The target was the pilus assembly protein PilZ from an unclassified Methylobacterium.

Target sequence: MIERKATTRHPMVVPALCLRRDGSEFHAVTVDISSEGLRLRSATLPTVEERLICNIRGIGAAQVSVVWVGNCDFTVRIFGKAPSPGEVARRFIELARRQAKLSDVVRVHKRIVPERTAVEVVLANGRRVPAQILNLSASGVALALDNPPAVGEVILVGRRQAMVARRIERGIGAAFLEPLDDTAISEHTAL

Starting minibinder sequence: SSEEERQEFLSQLSTTRQQRNNAIDTLNEMVDDDEDLDEEELAMQMQYIDQLFQRIEQIIRDYYQ

Predicted complex (target, then binder):
């Protein structure tokens, strides 16, 4: 048995929707992929050996099985043939390289507090809830709202699609799926 | 009107999610039966499921504008 040399990790943060065999679903975000599998973060945790259908933004739907579960994350391996594990890994690595290049080119965008902080959020289930913009940039928005949506959920913030990327004390940080024009960001910006 | 628009999107979303869930149930039955599993049929079912996920994303994106 040969100890693997240092495992190459390909970080990429994209939304995923995981469907359990009982018909229930939960949101997750990818973290990275390596020879040990695809790691995801979520508030809902599956069980080891559980089979899921995971729809991963930019890759598509895949059959996966859970190989490890942590406190806030879990690791899966792709077991189906369409797409195959190699196909999924290749797509993920290509997306990860693109995301890394965008991060290198897109420098820290200014964060502003707009004049109008009230905004409507449409949740993945279609429910509309009020929120307050804490700050925003070309790449994302921090929102205060009650009963925040789960990490990985894709929501509408006003007219813009965003992925919930993190929890904060009284709300969320969300990344716009299509970044706003940075030159148009000002205190007059409305979402 | 924006309320009519919202109700139409909710209805379309619910219908398409039902179709997706039904397609996944069918996939699970195919895999669970395990006898004479046709790899081509399994691939077609996964493509259909993938198309339903894409359609759901499109329904949401169209509402975005």
């Amino acid at each position: 048995m040969i100890e693997r040399k240092a495992t190459t990790r390909h970080p990429m943060v994209v939304p995923a929707l995981c469907l359990r065999r009982d018909g229930s679903e939960f949101h997750a975000v990818t973290v990275d992929i390596s020879s040990e599998g695809l790691r995801l973060r979520s508030a809902t945790l599956p069980t080891v050996e559980e089979r899921l259908i995971c729809n991963i933004r930019g890759i598509g739907a895949a059959q996966v099985s859970v190989v490890w579960v942590g406190n806030c994350d879990f690791t899966v391996r792709i077991f189906g043939k369409a797409p195959s594990p190699g196909e999924v890994a290749r797509r993920f690595i290509e997306l990860a390289r693109r995301q890394a290049k965008l991060s290198d080119v897109v420098r820290v965008h200014k964060r502003i507090v707009p004049e109008r902080t009230a905004v409507e959020v449409v949740l993945a289930n279609g429910r509309r809830v009020p929120a307050q913009i804490l700050n925003l940039s070309a790449s994302g928005v921090a929102l205060a709202l009650d009963n925040p949506p789960a990490v990985g959920e894709v929501i509408l913030v006003g007219r813009r699609q965003a992925m919930v990327a993190r929890r904060i004390e009284r709300g969320i940080g969300a990344a716009f799926l299509e970044p706003l024009d940075d030159t148009a960001i000002s205190e007059h910006t409305a979402l | 009107s924006s309320e009519e628009e919202r109700q139409e999107f909710l209805s379309q979303l619910s219908t398409t999610r039902q179709q997706r869930n039904n397609a996944i149930d069918t996939l699970n039955e195919m895999v669970d039966d395990d006898e004479d599993l046709d790899e081509e049929e399994l691939a077609m079912q996964m493509q259909y499921i993938d198309q339903l996920f894409q359609r759901i994303e499109q329904i949401i994106r169209d509402y975005y504008q």

All structures and binding effects described here came from computation, not measurement.

## Step 1: Positions 20 and 46

Compared with the starting design, the binder carrying Arg20Tyr/Met46Lys showed a large loss of predicted affinity. Arg20, in the binder's first helix, had lain against target Leu19 and formed a salt bridge with Glu25. Met46, in the second helix, had covered target Ala61, Ala62 and Gln63. The variant could not be placed reliably, perhaps because tyrosine gave up an ion pair while lysine brought charge to a largely nonpolar patch.

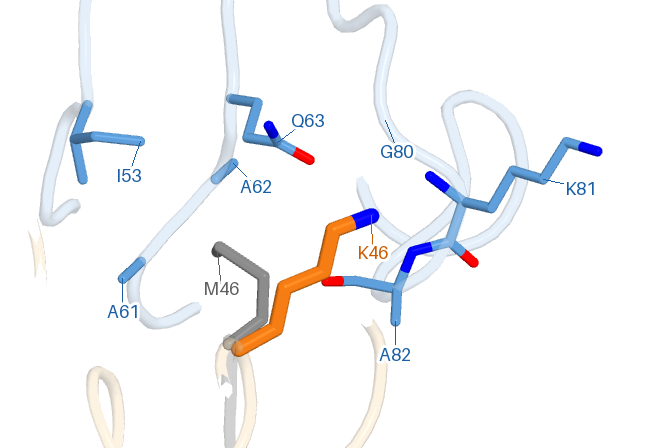
Met46Lys is overlaid on the earlier pose near target Ile53 and Ala61 to Gln63, with the old side chain gray, the new one orange and target residues blue. Dashes in these pictures mark polar contacts in a single prediction; the text counts only contacts that most of the models share.

## Step 2: Positions 13 and 57

The Leu13Ala/Glu57Gln variant, modelled with the target, was seemingly a much weaker binder. Leu13, in the first helix, had only grazed target Ala124, and Glu57, in the second, had hydrogen-bonded to target Asn55. No dependable pose emerged. Since glutamine can also hydrogen-bond, these contacts did not explain so large a loss.

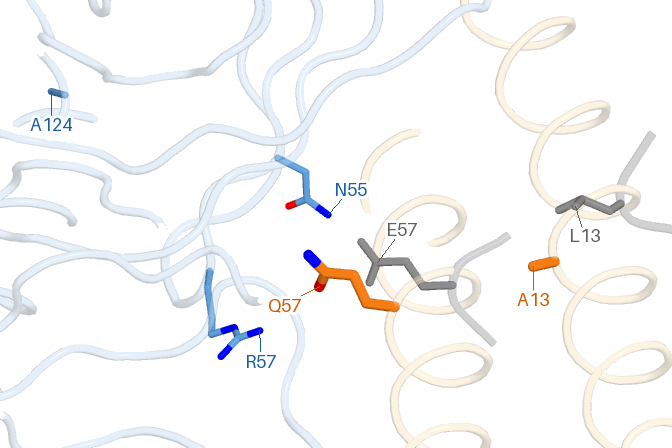
Leu13Ala/Glu57Gln is shown with target Asn55, Arg57 and Ala124.

## Step 3: Positions 50 and 60

Bearing Asp50Ala/Ile60Phe, both in the second helix, the binder was predicted to bind far less strongly, and its placement became uncertain. Asp50 had hydrogen-bonded to the backbone of target Ala61, whereas Ile60 had merely brushed target Gln161. An alanine side chain cannot make that bond, a plausible cause, although the phenylalanine may have contributed.

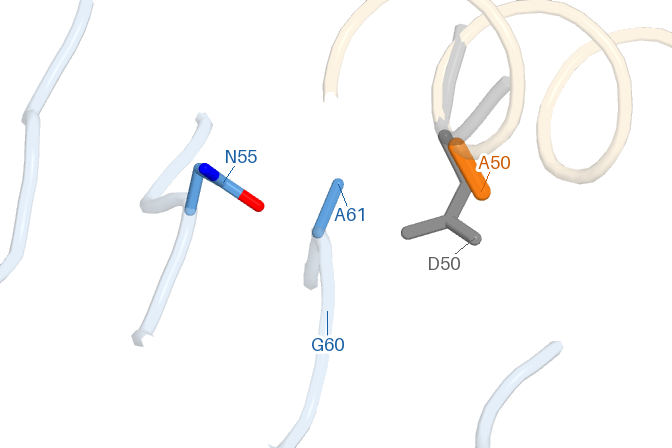
Asp50Ala is overlaid on the earlier pose beside target Asn55, Gly60 and Ala61.

## Step 4: Positions 2 and 10

The next model contained Ser2Lys/Leu10Phe, which appeared to impair binding. Both positions lay early in the first helix, where Ser2 had no lasting target contact and Leu10 skimmed target Asn125 and Gly126. The variant had no trustworthy pose, and such marginal contacts offered little explanation.

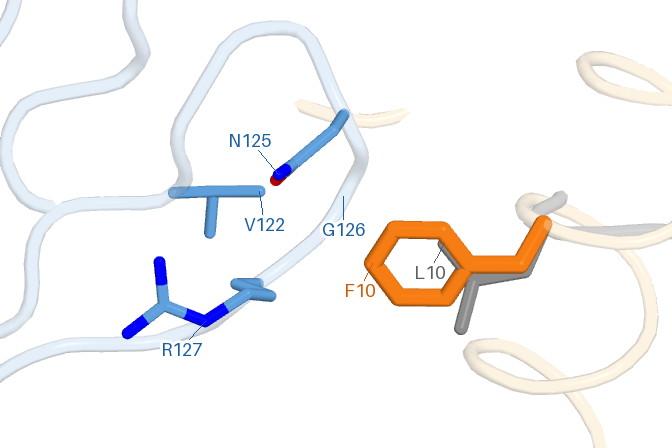
Leu10Phe is overlaid on the earlier pose near target Asn125, Gly126 and Arg127.

## Step 5: Positions 24, 31 and 60

With Ile24Leu/Val31Met/Ile60Lys, the binder was predicted to rank above the incumbent, still the starting design. In the first helix, Leu24 kept isoleucine's contacts with target Leu19 and Ile53 and added Arg21. Met31 lightly touched target Arg51 and Gln63, as valine had, and also reached Phe79. Lys60 made no steady contact.

Elsewhere, binder Asn28 gained a hydrogen bond to the target Arg21 backbone, Met46 met target Ile53, and Phe53 met target Leu17, although Leu27 left target Gln63. Better nonpolar fit may have explained the gain. All three substitutions were carried forward.

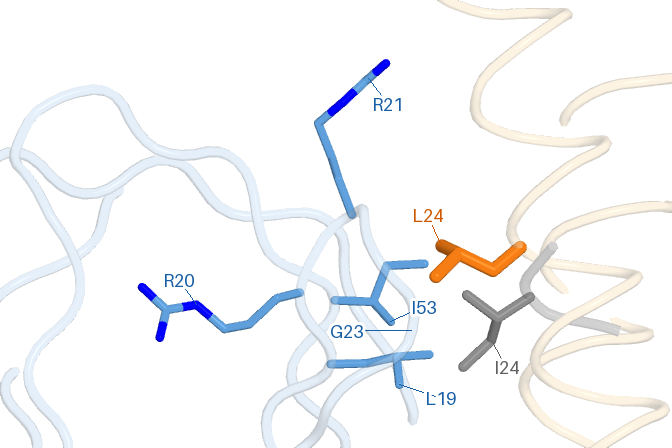
Ile24Leu is shown with target Leu19, Arg21 and Ile53.

## Step 6: Positions 28 and 43

If the binder acquired Asn28Asp/Ala43Met, the complex was expected to be much less stable. Asn28, in the first helix, had hydrogen-bonded to both the backbone and side chain of target Arg21. Ala43, in the second, had just reached target Ala82. No reliable pose remained. Aspartate might seem suited to arginine, but it lacks asparagine's hydrogen-bond donor; alternatively, methionine may have been too bulky.

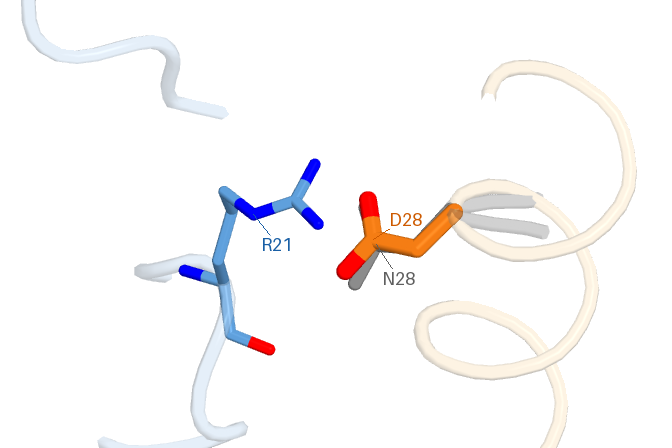
Asn28Asp is overlaid on the earlier pose beside target Arg21.

## Step 7: Positions 49, 53 and 64

Relative to the incumbent, the binder carrying Ile49Trp/Phe53Gln/Tyr64Trp showed a steep fall in computed affinity and no settled pose. In the second helix, Ile49 had rested on target Ile53, and Phe53 had spanned target Leu17, Leu19, Ile53, Asn55 and Ala61. Tyr64 had lacked a stable contact. Polar glutamine probably suited this mostly hydrophobic strand surface poorly, and Trp49 may have crowded it.

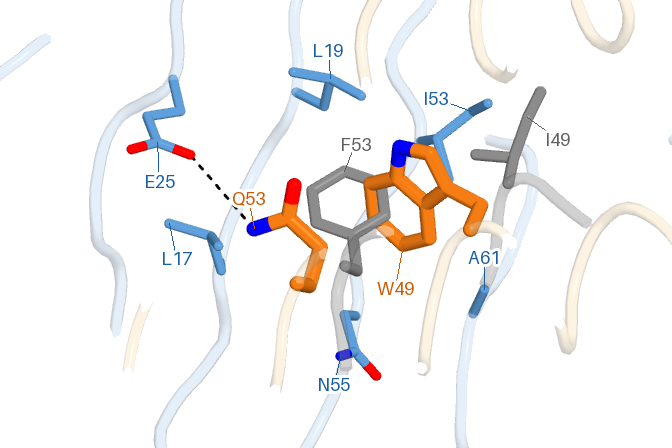
Ile49Trp/Phe53Gln is shown with target Leu17, Leu19, Ile53 and Asn55.

## Step 8: Positions 27 and 46

In the modelled complex, the Leu27Tyr/Met46Phe variant was seemingly a much stronger binder. Leu27, in the first helix, had packed against target Ile53. Tyrosine kept that contact while also lying against Gln63 and hydrogen-bonding to it. Phe46 retained methionine's contacts with target Ile53 and Ala61 to Gln63, and extended to Pro83.

The two rings probably covered this surface more fully, although binder Phe53 lost contact with target Ala61. Binder Arg6 and Phe9 also settled against target Gly126. This variant became the incumbent.

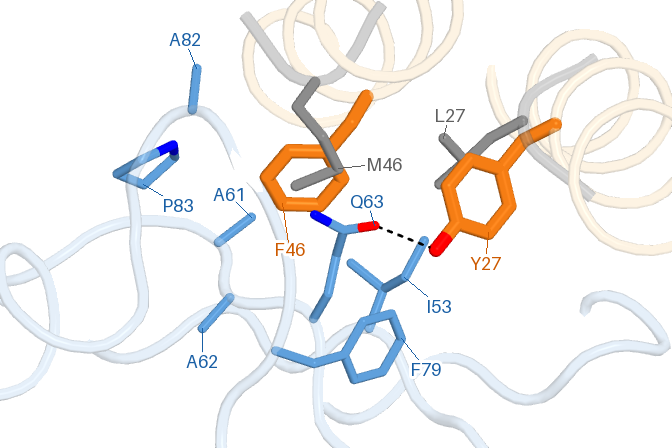
Leu27Tyr/Met46Phe is shown with target Ile53, Ala61 to Gln63 and Pro83.

## Step 9: Positions 21 and 34

Bearing Asn21Leu/Asp34Glu, the binder was predicted to bind more strongly. In the first helix, Asn21 had grazed target Leu19 and Gly23, and leucine instead grazed Asp22 and Gly23. Position 34, in the connecting loop, stayed clear of the target. The contacts with target Gly126 disappeared, and binder Glu57 approached the like-charged target Glu178. None of this explained the gain, though leucine's greater helix propensity may have helped. Both substitutions were kept.

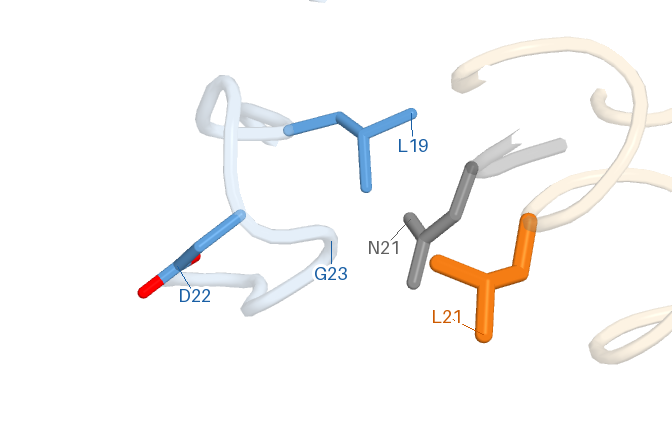
Asn21Leu is shown with target Leu19, Asp22 and Gly23.

## Step 10: Positions 28 and 53

Modelling Asn28Gln/Phe53Leu suggested severely impaired binding, with no credible pose. Both substitutions preserved chemical character but altered shape. The longer glutamine may have misaligned Asn28's bond to the target Arg21 backbone, and leucine may have been too small to span target Leu17, Leu19, Ile53 and Asn55.

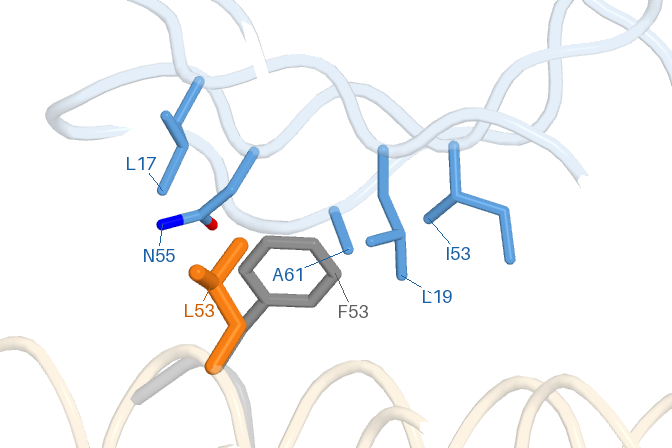
Phe53Leu is overlaid on the earlier pose among target Leu17, Leu19, Ile53 and Asn55.

## Step 11: Positions 27 and 39

With Tyr27Ile/Glu39Lys, the binder likely ranked far below the incumbent in predicted binding, and its position was unresolved. Isoleucine could not reproduce Tyr27's hydrogen bond to target Gln63. Glu39, in the second helix, had lain against target Lys81, so reversing its charge may also have introduced repulsion.

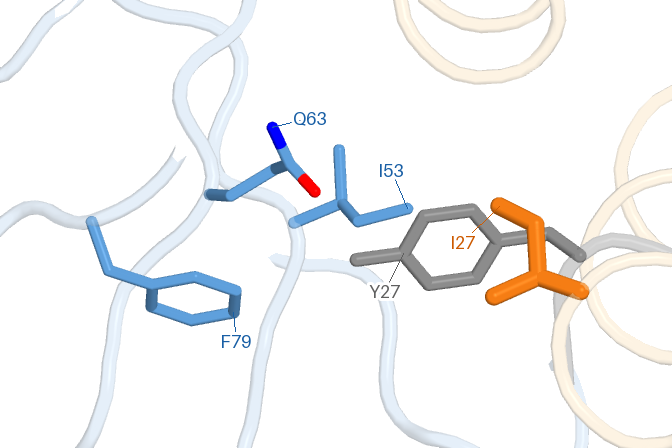
Tyr27Ile is overlaid on the earlier pose near target Ile53, Gln63 and Phe79.

## Step 12: Positions 31, 50 and 60

Given Met31Ser/Asp50Gln/Lys60Glu, the complex was expected to be less stable. Met31 had by now packed against target Arg51 and Phe79, and the small serine held neither. Gln50 preserved the backbone bond to target Ala61 but no longer packed against it. Position 60 exchanged contact with target Glu178 for a salt bridge with target Arg57. Binder Tyr27 and Phe46 also lost some packing, suggesting that a looser hydrophobic interface outweighed the new ion pair.

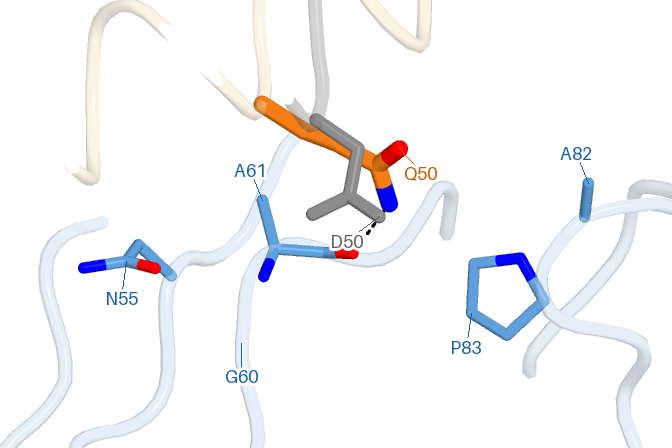
Asp50Gln is shown with target Asn55, Gly60 and Ala61.

## Step 13: Positions 27 and 53

Against the incumbent, the binder carrying Tyr27Leu/Phe53His showed a large drop in predicted affinity and could not be positioned with confidence. Leucine lacked the hydroxyl that could bond to target Gln63. Histidine kept a ring at binder position 53, but a smaller, more polar one, presumably a poorer partner for target Leu17, Leu19 and Ile53.

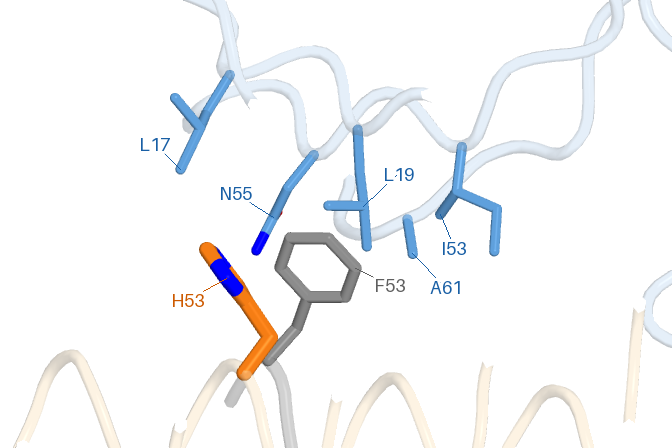
Phe53His is shown with target Leu17, Leu19, Ile53 and Asn55.

## Step 14: Positions 24, 49 and 57

The modelled Leu24Met/Ile49Phe/Glu57Val variant was seemingly a far weaker binder, with no reliable pose. Leu24 had rested on target Leu19, and Ile49 on target Ile53. Valine removed the charge facing target Glu178, yet any benefit was not apparent. As in step 7, a bulky ring at position 49 may have fitted badly, although neither step isolated it.

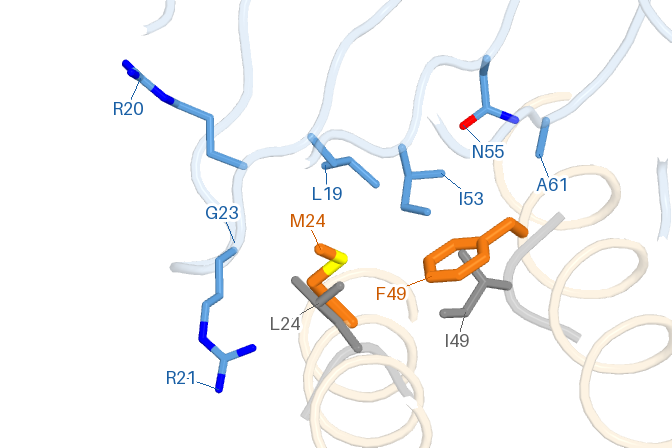
Leu24Met/Ile49Phe is shown with target Leu19, Arg21, Ile53 and Asn55.

## Step 15: Positions 27, 46 and 60

Bearing Tyr27Leu/Phe46Met/Lys60Phe, the binder was predicted to bind much less strongly. Leu27 kept target Ile53 but lost Gln63, Met46 fell short of target Pro83, and Phe60 lay against target Ala124 instead of Glu178. The pose shifted, separating binder Met31 from target Arg51 and Phe79, and breaking binder Gln54's hydrogen bond to target Asn55. Since the first two substitutions reversed step 8, the result supported the value of the aromatic pair, though Phe60 may have shared responsibility.

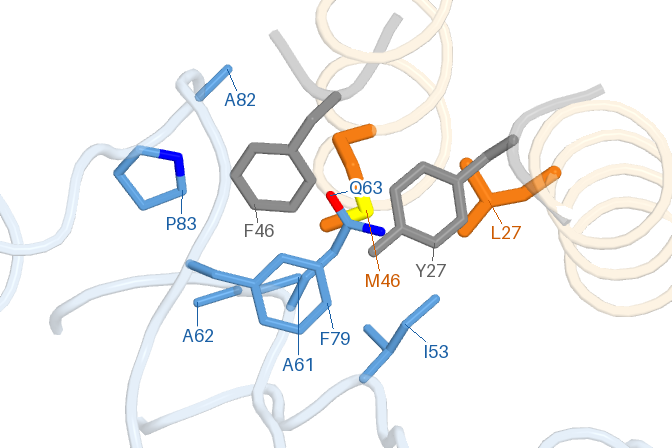
Tyr27Leu/Phe46Met is shown with target Ile53, Gln63 and Pro83.

## Step 16: Positions 42 and 60

Here the model contained Leu42Thr/Lys60Glu, which appeared to leave binding essentially unaffected. Position 42, in the second helix, made no persistent target contact before or after. Glu60 again left target Glu178 to pair with target Arg57, while binder Glu57 moved from Glu178 to hydrogen-bond with target Asn55. The incumbent was retained. Tolerance of Glu60 suggested that the loss in step 12 came from Met31Ser, Asp50Gln or both.

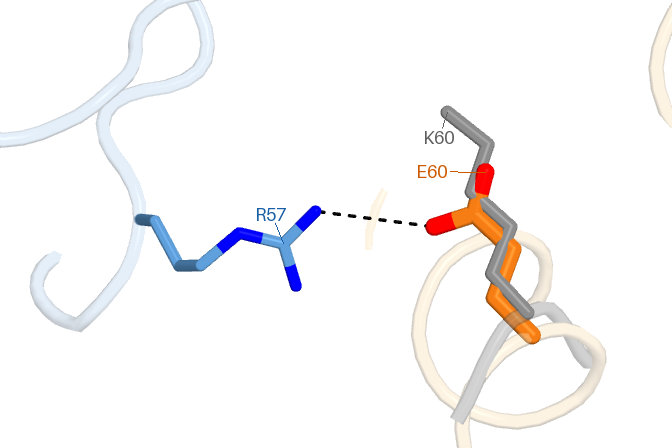
Lys60Glu is shown beside target Arg57, with the earlier binder overlaid on the new pose.

## Step 17: Positions 27, 28 and 46

With Tyr27Met/Asn28Leu/Phe46Trp, the binder was predicted to rank far below the incumbent, and no convincing pose was found. Methionine and leucine could not be expected to keep the hydrogen bonds to target Gln63 and Arg21. Tryptophan may also have exceeded the space that Phe46 occupied between target Ile53 and Pro83.

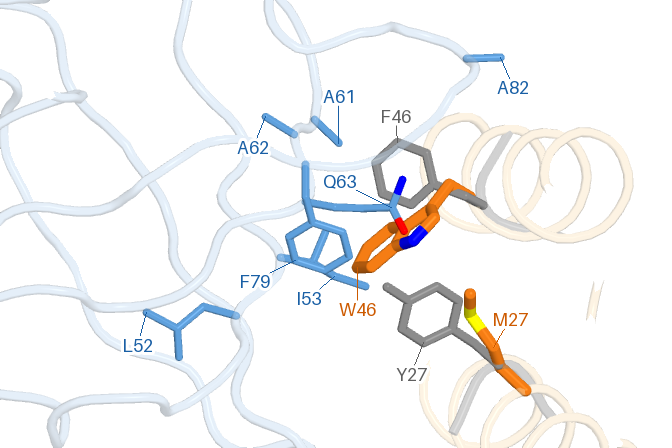
Tyr27Met/Phe46Trp is overlaid on the earlier pose near target Ile53, Ala61 to Gln63 and Phe79.

## The resulting design

The best design combined the substitutions of steps 5, 8 and 9. It was predicted to bind far better than the starting design, with a confidently modelled interface.

Final sequence: SSEEERQEFLSQLSTTRQQRLNALDTYNEMMDDEEDLDEEELAMQFQYIDQLFQRIEQIKRDYYQ

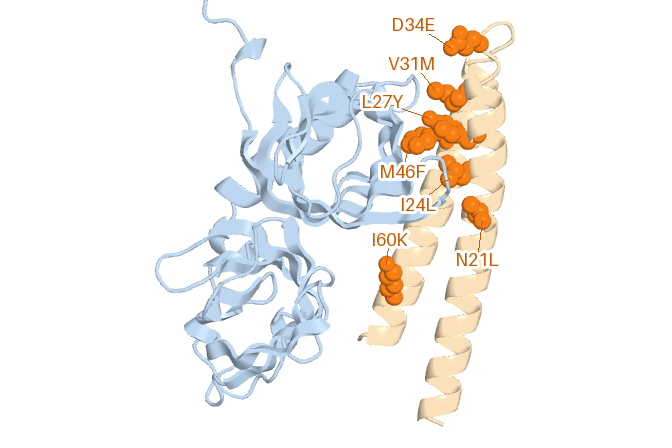
The final complex is shown with the target pale blue, the binder pale orange and the substituted side chains as orange spheres.

The predictions favored hydrophobic coverage of the target strands around Leu19, Ile53 and Ala61 to Gln63. On the binder, this meant phenylalanine at 46 and 53, tyrosine at 27 to pack and hydrogen-bond, and aliphatic Leu24, Met31 and Ile49. Polar binder residues bordered this patch: Arg20 and Asp32 formed salt bridges with target Glu25 and Arg21, Asn28 and Asp50 bonded to the target backbone at Arg21 and Ala61, and Gln54 bonded to target Asn55. Binder position 60 accepted either charge.

The models disfavored variants with smaller or more polar residues at binder position 53, nonaromatic replacements for Tyr27, bulky rings at 49, lysine or tryptophan at 46, lysine facing target Lys81, or replacements for Asn28 or Asp50. Because substitutions were always tested in combination, each of these preferences remained an inference.